Researcher: The target is an anti-sigma-factor antagonist from Magnetococcus: MFELHVEGSSARLQLTGDLTIQQAAELKESCVQAVQSGDSLVLNLSGVTRIDLAGLQILCAMHRALVDEGKSLTLQGEIPKPFKETVHIAGFQGCLSADQTRLWK

The starting nanobody, numbered sequentially along its chain, is: QVQLQESGGGLVAAGGSLRLSCAASGNIDNFVIMGWYRQAPGKERELVASIFINGRTKYADSVKGRFTISRDNAKNTVYLAMASLKPEDTAVYYCAAVPMGFLIPKGEEPSDYDYWGQGTQVTVSS

Predicted complex (target, then binder):
């Protein structure tokens, strides 16, 4: 379940459940709308139960779009263990030469 | 490791101009935000200006119209052109940077920045 809430120039995107190849179309659509909805995006991943490389690549594409448009991206809530594990295994280089210590500031 | 080095500070008469530079060295691809902070004696460090990798800028109200921030992404260098300088601009000026990563902070608070230079003194005489 992917919920987008927009208030003024701020967007909040709450992602719950699986972020895998099975959800890729819905996840991509939600991320595109989130990028277009304001100058800042607050992302809540605390309800994410699974994520695979497809899910990570979609989030990386969202990150790239925010960078290109000069918009902020912050987290709300805890970063779930499955997300940390997948980022570690994948190396997450797809998100712009990521310094992995910065992923979770 | 990443190091930031400021240059261009000094003593200047009121109404004068200075141009600060800050070069990054080390093994890093680029910065999502670079900026300038300043700290006068007995005061807290305050934002002067910041610039996002896409060219968006922010300025403190006290310097708008007098200072211009710019960056050269190929050189990992940020500049602060300071004009119409006033004695109250006297401070140590610090370069700061946010590395590329998944999170993209707003760049408005000192805690948003991971890397800091050692500072360069700007003194504006009356």
């Amino acid at each position: 379940m992917f919920e987008l809430h927009v208030e003024g120039s701020s967007a909040r995107l709450q992602l719950t459940g699986d972020l895998t190849i099975q959800q890729a179309a819905e996840l991509k659509e939600s991320c595109v709308q989130a990028v277009q909805s304001g100058d800042s995006l607050v992302l809540n991943l605390s309800g994410v139960t699974r994520i695979d490389l497809a899910g990570l690549q979609i989030l990386c594409a969202m990150h790239r779009a925010l960078v290109d448009e000069g918009k902020s991206l912050t987290l709300q809530g805890e970063i779930p263990k499955p997300f940390k594990e997948t980022v570690h295994i994948a190396g997450f280089q797809g998100c712009l030469s990521a310094d992995q210590t910065r992923l979770w500031k | 490791q990443v190091q930031l080095q400021e240059s261009g500070g000094g003593l200047v008469a009121a109404g004068g101009s200075l141009r600060l530079s800050c070069a990054a060295s080390g093994n890093i691809d680029n910065f999502v935000i670079m900026g300038w902070y300043r700290q006068a004696p007995g005061k807290e460090r305050e934002l002067v200006a910041s610039i996002f990798i896409n060219g968006r800028t922010k300025y403190a109200d006290s310097v708008k119209g007098r200072f211009t921030i710019s960056r050269d992404n190929a050189k990992n260098t940020v500049y602060l052109a300071m004009a119409s300088l006033k004695p109250e601009d006297t401070a140590v000026y610090y370069c700061a940077a946010v590395p590329m990563g998944f999170l993209i902070p707003k760049g408005e608070e000192p805690s948003d920045y991971d890397y800091w230079g050692q500072g360069t003194q700007v003194t504006v005489s009356s």

Modeller: Every structure and binding effect here is a computed estimate, presumably reasonable but not measured.

Researcher: The first trial changes binder leucine 103 to methionine, aspartate 112 to glutamate and aspartate 114 to glycine. The leucine rests against target Thr74, Leu75 and residues 103 to 105. Binder Asp112 grazes target Arg102 and Lys105, while Asp114 forms a salt bridge with that arginine. What's the predicted binding outcome?

Modeller: A large reduction, with no reliable pose. Losing the salt bridge and loosening the CDR3 loop with glycine may both contribute.

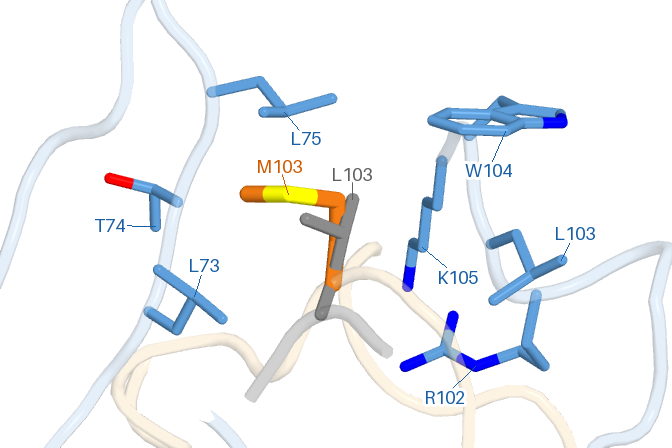
Leucine 103 to methionine, overlaid on the starting pose near target Leu75 and Trp104, with the old side chain gray, the new orange and target residues blue. Only one of the repeated predictions is pictured each time, with dashes for its possible hydrogen bonds; the text goes by what most predictions agree on, which may be fewer bonds.

Researcher: Next come phenylalanine 102 to leucine and serine 111 to glycine. The ring sits among target Leu43, His63, Leu73, Cys95 and Leu103; the serine brushes target Lys105. Is predicted binding lower or higher?

Modeller: Much lower, and the binder's placement is uncertain. Leucine may underfill that mostly hydrophobic pocket, though the glycine could also matter.

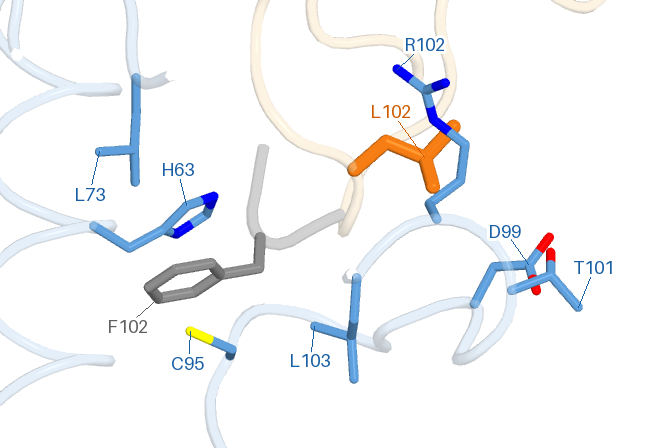
Phenylalanine 102 to leucine, overlaid on the starting pose near target His63 and Leu73.

Researcher: True or false: phenylalanine 102 to valine, in that pocket, with aspartate 114 to asparagine, at the bridge to target Arg102, is expected to cost binding.

Modeller: True, much is lost, and no convincing pose emerges. Valine is small and asparagine uncharged, so packing and charge pairing probably both suffer.

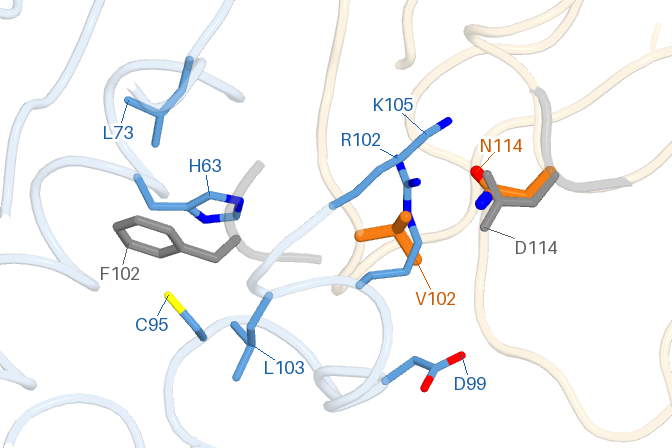
Phenylalanine 102 to valine and aspartate 114 to asparagine, overlaid on the starting pose near target His63 and Arg102.

Researcher: In CDR2, take phenylalanine 52 to arginine and isoleucine 53 to arginine. The ring lies against target Val67 and Gly70; the isoleucine just reaches that valine. Is this modelled as a worse binder?

Modeller: No, it binds better in the prediction and becomes the parent, the design that further changes build on. Binder Arg52 hydrogen-bonds to the backbone of target Gly70, while binder Arg53 makes little contact. Binder Val32 now meets target Val67, and binder Arg56 pairs with target Asp39. The target's loop backbone plausibly suits a hydrogen-bond donor, though neither change is isolated.

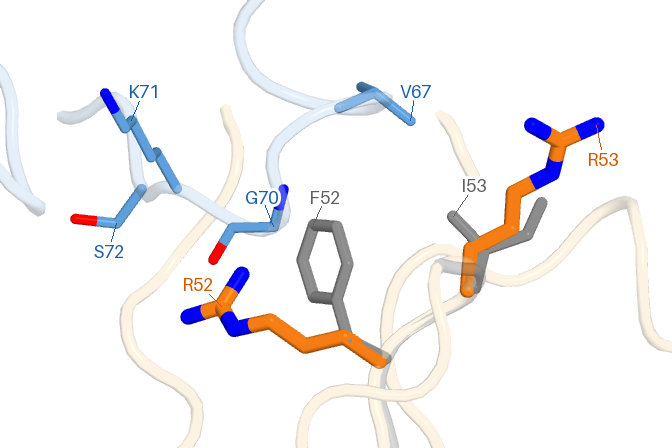
Phenylalanine 52 to arginine and isoleucine 53 to arginine, beside target Val67 and Gly70.

Researcher: Now arginine 52 to phenylalanine, proline 99 to arginine and methionine 100 to arginine. On the target, the old arginine bonds to Gly70, the proline touches Arg102, and the methionine covers His63 and Val67. Is this likely to harm binding?

Modeller: Yes, it is predicted to be very harmful. The phenylalanine touches target Gly70 without the hydrogen bond, and both new arginines hardly engage. Positive charge near target Arg102 may compound the lost packing.

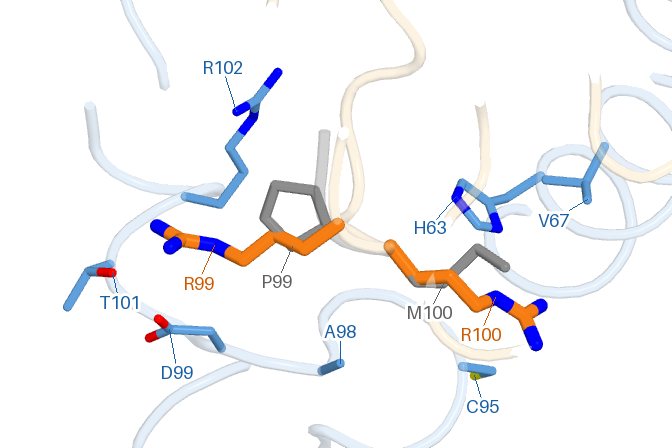
Methionine 100 to arginine and proline 99 to arginine, near target Val67 and Arg102.

Researcher: Consider glycine 101 to alanine, leucine 103 to glutamine and aspartate 114 to glutamate. The glycine's backbone bonds to target His63, the leucine contacts target Thr74, Leu75 and Lys105, and the aspartate pairs with target Arg102 and Lys105. Do we lose predicted affinity?

Modeller: No, we gain it, and this becomes the parent. The alanine keeps the backbone bond and touches target Arg102, which also pairs with the glutamate and gains a hydrogen bond from binder Tyr115. The glutamine bonds to the backbones of target Leu75 and Lys105, as leucine's side chain cannot. Together these probably outweigh binder Arg56's lost packing against target Gly70.

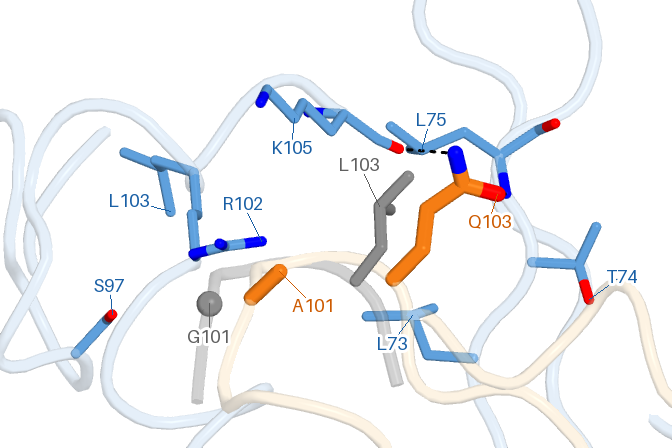
Leucine 103 to glutamine and glycine 101 to alanine, near target Leu75, Arg102 and Lys105.

Researcher: What's the computed outcome of arginine 52 to isoleucine and asparagine 54 to aspartate? Both old residues bond to target backbone, the arginine at Gly70 and the asparagine at Asp68 and Glu69.

Modeller: A large reduction, without a dependable pose. Both side-chain donors disappear, and the acidic target residues probably repel aspartate.

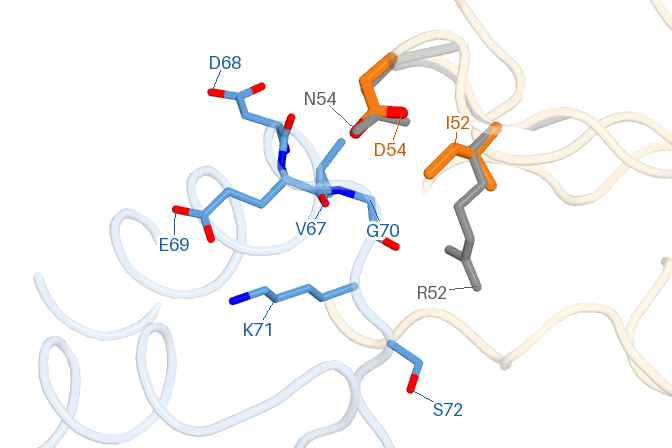
Asparagine 54 to aspartate and arginine 52 to isoleucine, overlaid on the parent's pose near target Asp68 and Gly70.

Researcher: Is predicted binding lower or higher after proline 99 to arginine, methionine 100 to glycine and glutamine 103 to leucine? Their target partners are Arg102 for proline, His63 and Val67 for methionine, and Leu75 and Lys105 for glutamine.

Modeller: Far lower, with no trustworthy placement. The loop presumably grows floppier while giving up packing and hydrogen bonds.

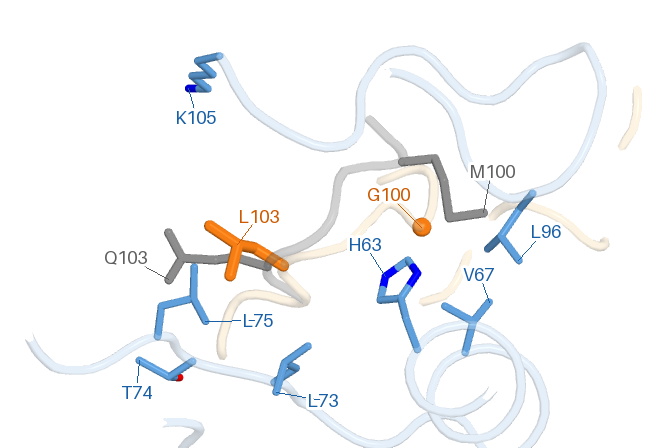
Glutamine 103 to leucine and methionine 100 to glycine, near target Val67 and Leu75.

Researcher: True or false: arginine 52 to threonine, at the bond to target Gly70, with methionine 100 to threonine, over target His63 and Val67, would cost predicted binding.

Modeller: True, binding is lost. Binder Thr52 still touches target Gly70, but neither it nor binder Arg56 hydrogen-bonds there, and binder Thr100 only skims the surface. Threonine may be too short at both sites.

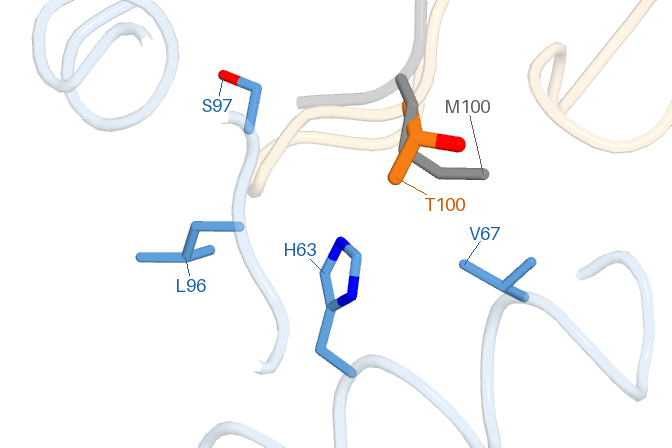
Methionine 100 to threonine, near target His63, Val67 and Ser97.

Researcher: Take asparagine 54 to serine, methionine 100 to proline and alanine 101 to serine. On the target, the asparagine bonds to Asp68 and Glu69, the methionine covers His63 and Val67, and the alanine meets His63 and Arg102. Is the modelled binder worse than the parent?

Modeller: Yes, it is expected to bind worse. Binder Ser54 and Pro100 make only glancing contact, probably for lack of reach. Binder Ser101 keeps the backbone bond to target His63, but binder Tyr115 loses its bond to target Arg102.

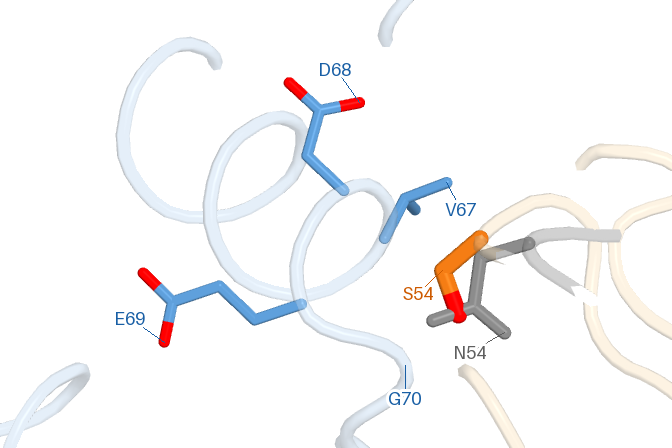
Asparagine 54 to serine, beside target Asp68 and Glu69.

Researcher: Are valine 32 to leucine and glutamine 103 to threonine likely to be harmful? The valine, in CDR1, touches target Val67; the glutamine bonds to target Leu75 and Lys105.

Modeller: No, they are predicted to be neutral, and the parent stays. The leucine still touches target Val67, though binder Met100 no longer does. The threonine rests on target Leu75 without glutamine's bonds. A new backbone bond between binder Phe102 and target Leu103 may compensate.

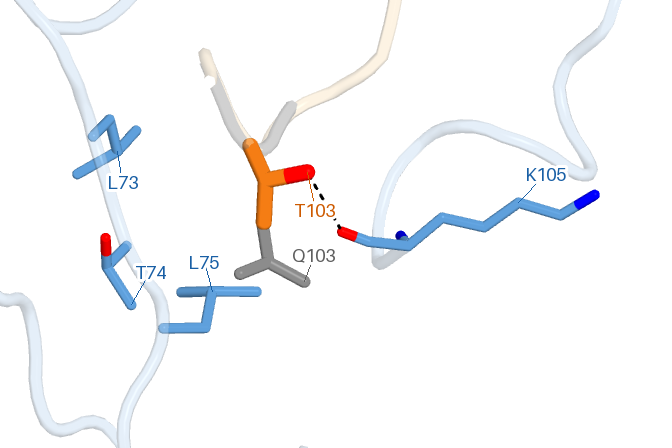
Glutamine 103 to threonine, near target Leu75 and Lys105.

Researcher: Binder Lys106 grazes target Ser40 and Ser72, and binder Tyr115 bonds to target Arg102. If we change lysine 106 to arginine and tyrosine 115 to glycine, do we lose affinity?

Modeller: Yes, predicted affinity falls. The new arginine remains peripheral and the glycine makes no lasting contact, so losing the tyrosine is the likelier cause.

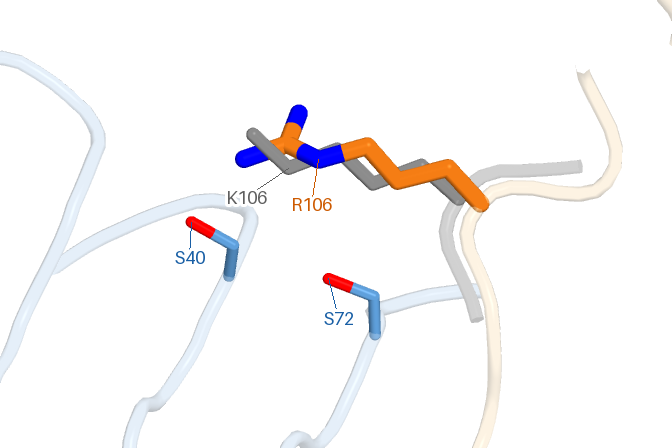
Lysine 106 to arginine, near target Ser40 and Ser72.

Researcher: What's the predicted outcome of phenylalanine 102 to leucine with glutamate 114 to isoleucine? The ring fills the leucine-lined pocket, and the glutamate pairs with target Arg102.

Modeller: A reduction. The leucine keeps its backbone bond and touches target Leu75, Leu96 and Leu103, but lacks the ring's packing against target Leu43, His63 and Leu73. Target Arg102 touches the isoleucine but loses both the salt bridge and its bond to binder Tyr115. Either change could be responsible.

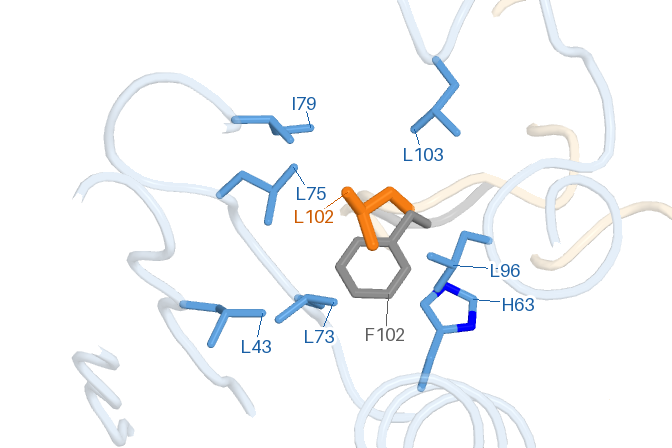
Phenylalanine 102 to leucine, among target Leu43, Leu73, Leu75 and Leu96.

Researcher: Now arginine 52 to phenylalanine, glutamine 103 to leucine and lysine 106 to proline. The first two bond to target backbone at Gly70, Leu75 and Lys105; the lysine brushes target Ser40 and Ser72. Is computed binding lower or higher?

Modeller: Much lower, and the pose is unresolved. Hydrophobic side chains cannot supply those bonds, and proline may distort CDR3.

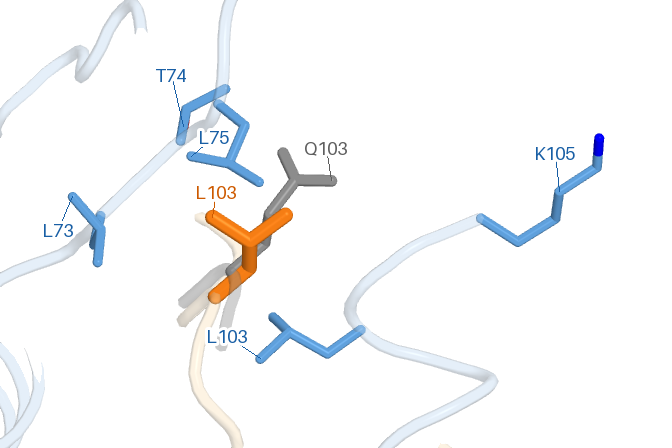
Glutamine 103 to leucine, near target Thr74, Leu75 and Lys105.

Researcher: True or false: arginine 53 to isoleucine with alanine 101 to glutamine would cost binding. The arginine skims target Val67 and Asp68; the alanine bonds to target His63 and touches target Arg102.

Modeller: False; it gains predicted binding and becomes the parent. The isoleucine remains marginal, while the new glutamine keeps the backbone bond and reaches target Lys105. Binder Gln103 adds contact with target Thr74 and now bonds to target Lys105 through its own backbone instead of its side chain. A snugger CDR3 may explain the gain, though the two changes aren't separated.

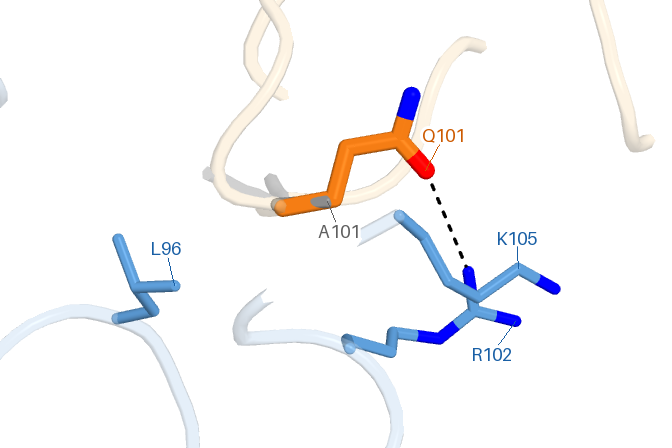
Alanine 101 to glutamine, near target Leu96, Arg102 and Lys105.

Researcher: Is the binder worse after isoleucine 53 to phenylalanine and asparagine 54 to aspartate? The isoleucine grazes target Val67; the asparagine bonds to the backbone of target Asp68.

Modeller: Yes, it is predicted to bind far worse, with no credible pose. Both trials with aspartate here fare badly, suggesting charge repulsion, although each includes another change.

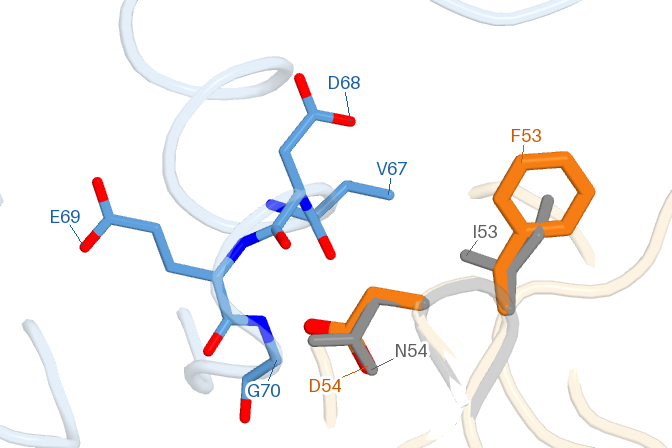
Asparagine 54 to aspartate and isoleucine 53 to phenylalanine, overlaid on the parent's pose near target Val67 and Asp68.

Researcher: Are glutamine 101 to glutamate and phenylalanine 102 to tyrosine likely to be harmful? Both backbones bond to target His63; the glutamine touches target Lys105 and the ring occupies the pocket.

Modeller: Yes, very harmful in the prediction, which settles on no pose. Burying a hydroxyl among leucines is probably costly, and the added charge may contribute.

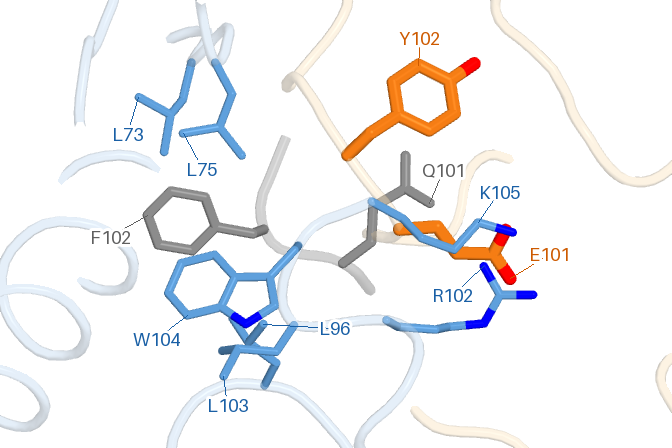
Phenylalanine 102 to tyrosine and glutamine 101 to glutamate, overlaid on the parent's pose near target Leu73, Leu96 and Lys105.

Researcher: With arginine 56 to leucine and methionine 100 to glutamine, do we lose affinity? The arginine bonds to the backbone of target Gly70, and the methionine lies on target Val67.

Modeller: Yes, computed affinity falls sharply. The leucine only brushes target Glu69 and Gly70, and the glutamine leaves target Val67 for faint contacts elsewhere. Each site seems to receive the opposite polarity to the one it prefers.

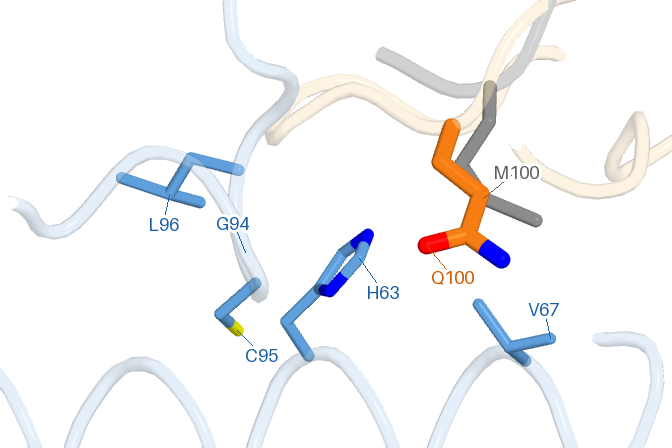
Methionine 100 to glutamine, near target His63, Val67 and Leu96.

Researcher: Take asparagine 54 to valine, isoleucine 104 to valine and tyrosine 115 to phenylalanine. The asparagine bonds to target Asp68 and the tyrosine to target Arg102. The isoleucine nestles among target His63, Leu66, Val67 and Ser72, pairing backbones with target Leu73. What's the predicted outcome?

Modeller: A large reduction, with a different pose. Both valines land against target Gln36, and the phenylalanine has no stable contact. Removing two hydrogen-bonding groups while trimming a hydrophobic anchor probably undermines the original fit.

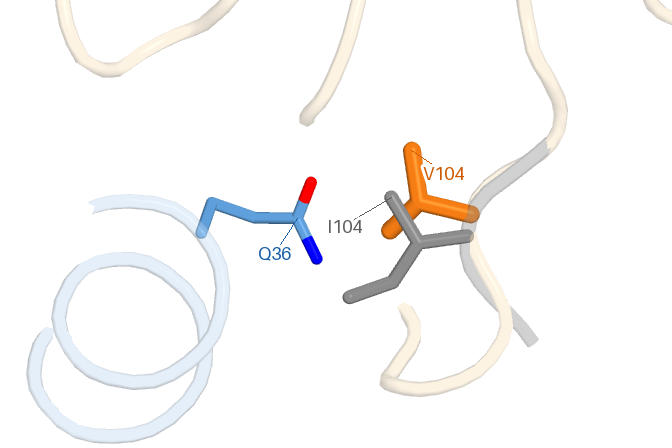
Isoleucine 104 to valine near target Gln36, with the parent overlaid on the new pose.

Researcher: Which design is best overall?

Modeller: The one from trial 15, which has a confidently modelled interface and is predicted to bind far better than the start. Its net changes are phenylalanine 52 to arginine, glycine 101 to glutamine, leucine 103 to glutamine and aspartate 114 to glutamate: QVQLQESGGGLVAAGGSLRLSCAASGNIDNFVIMGWYRQAPGKERELVASIRINGRTKYADSVKGRFTISRDNAKNTVYLAMASLKPEDTAVYYCAAVPMQFQIPKGEEPSDYEYWGQGTQVTVSS

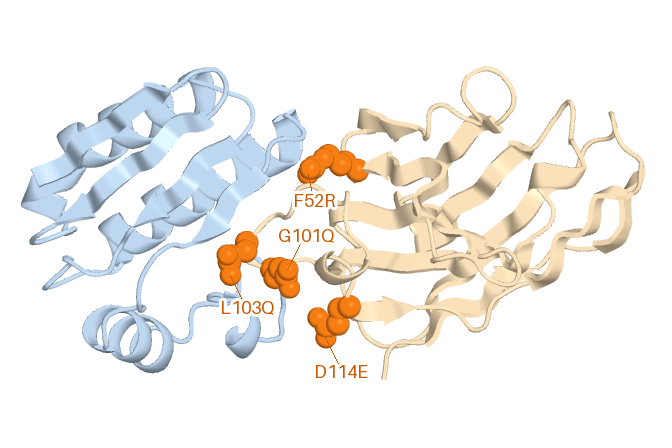
The whole final complex, with the target pale blue, the binder pale orange and side chains differing from the start as orange spheres.

Researcher: What does this target want from a binder?

Modeller: The predictions favor a hydrophobic CDR3 core: binder Phe102 in the leucine-lined pocket, with Ile104 and Met100 against the target helix carrying Val67. Around it they favor hydrogen bonds to target backbone from binder Arg52, Asn54, Arg56 and Gln103. Binder Gln101 spans target His63 and Lys105, while binder Glu114 and Tyr115 hold target Arg102. Leucine at binder position 32 with threonine at 103 appears tolerated.

Because the changes come in groups, individual preferences are inferences. On the binder, the predictions argue against a smaller or more polar residue at 102, negative charge at 54, replacing Met100 with short or polar residues, and removing the CDR2 donors or the acid at 114.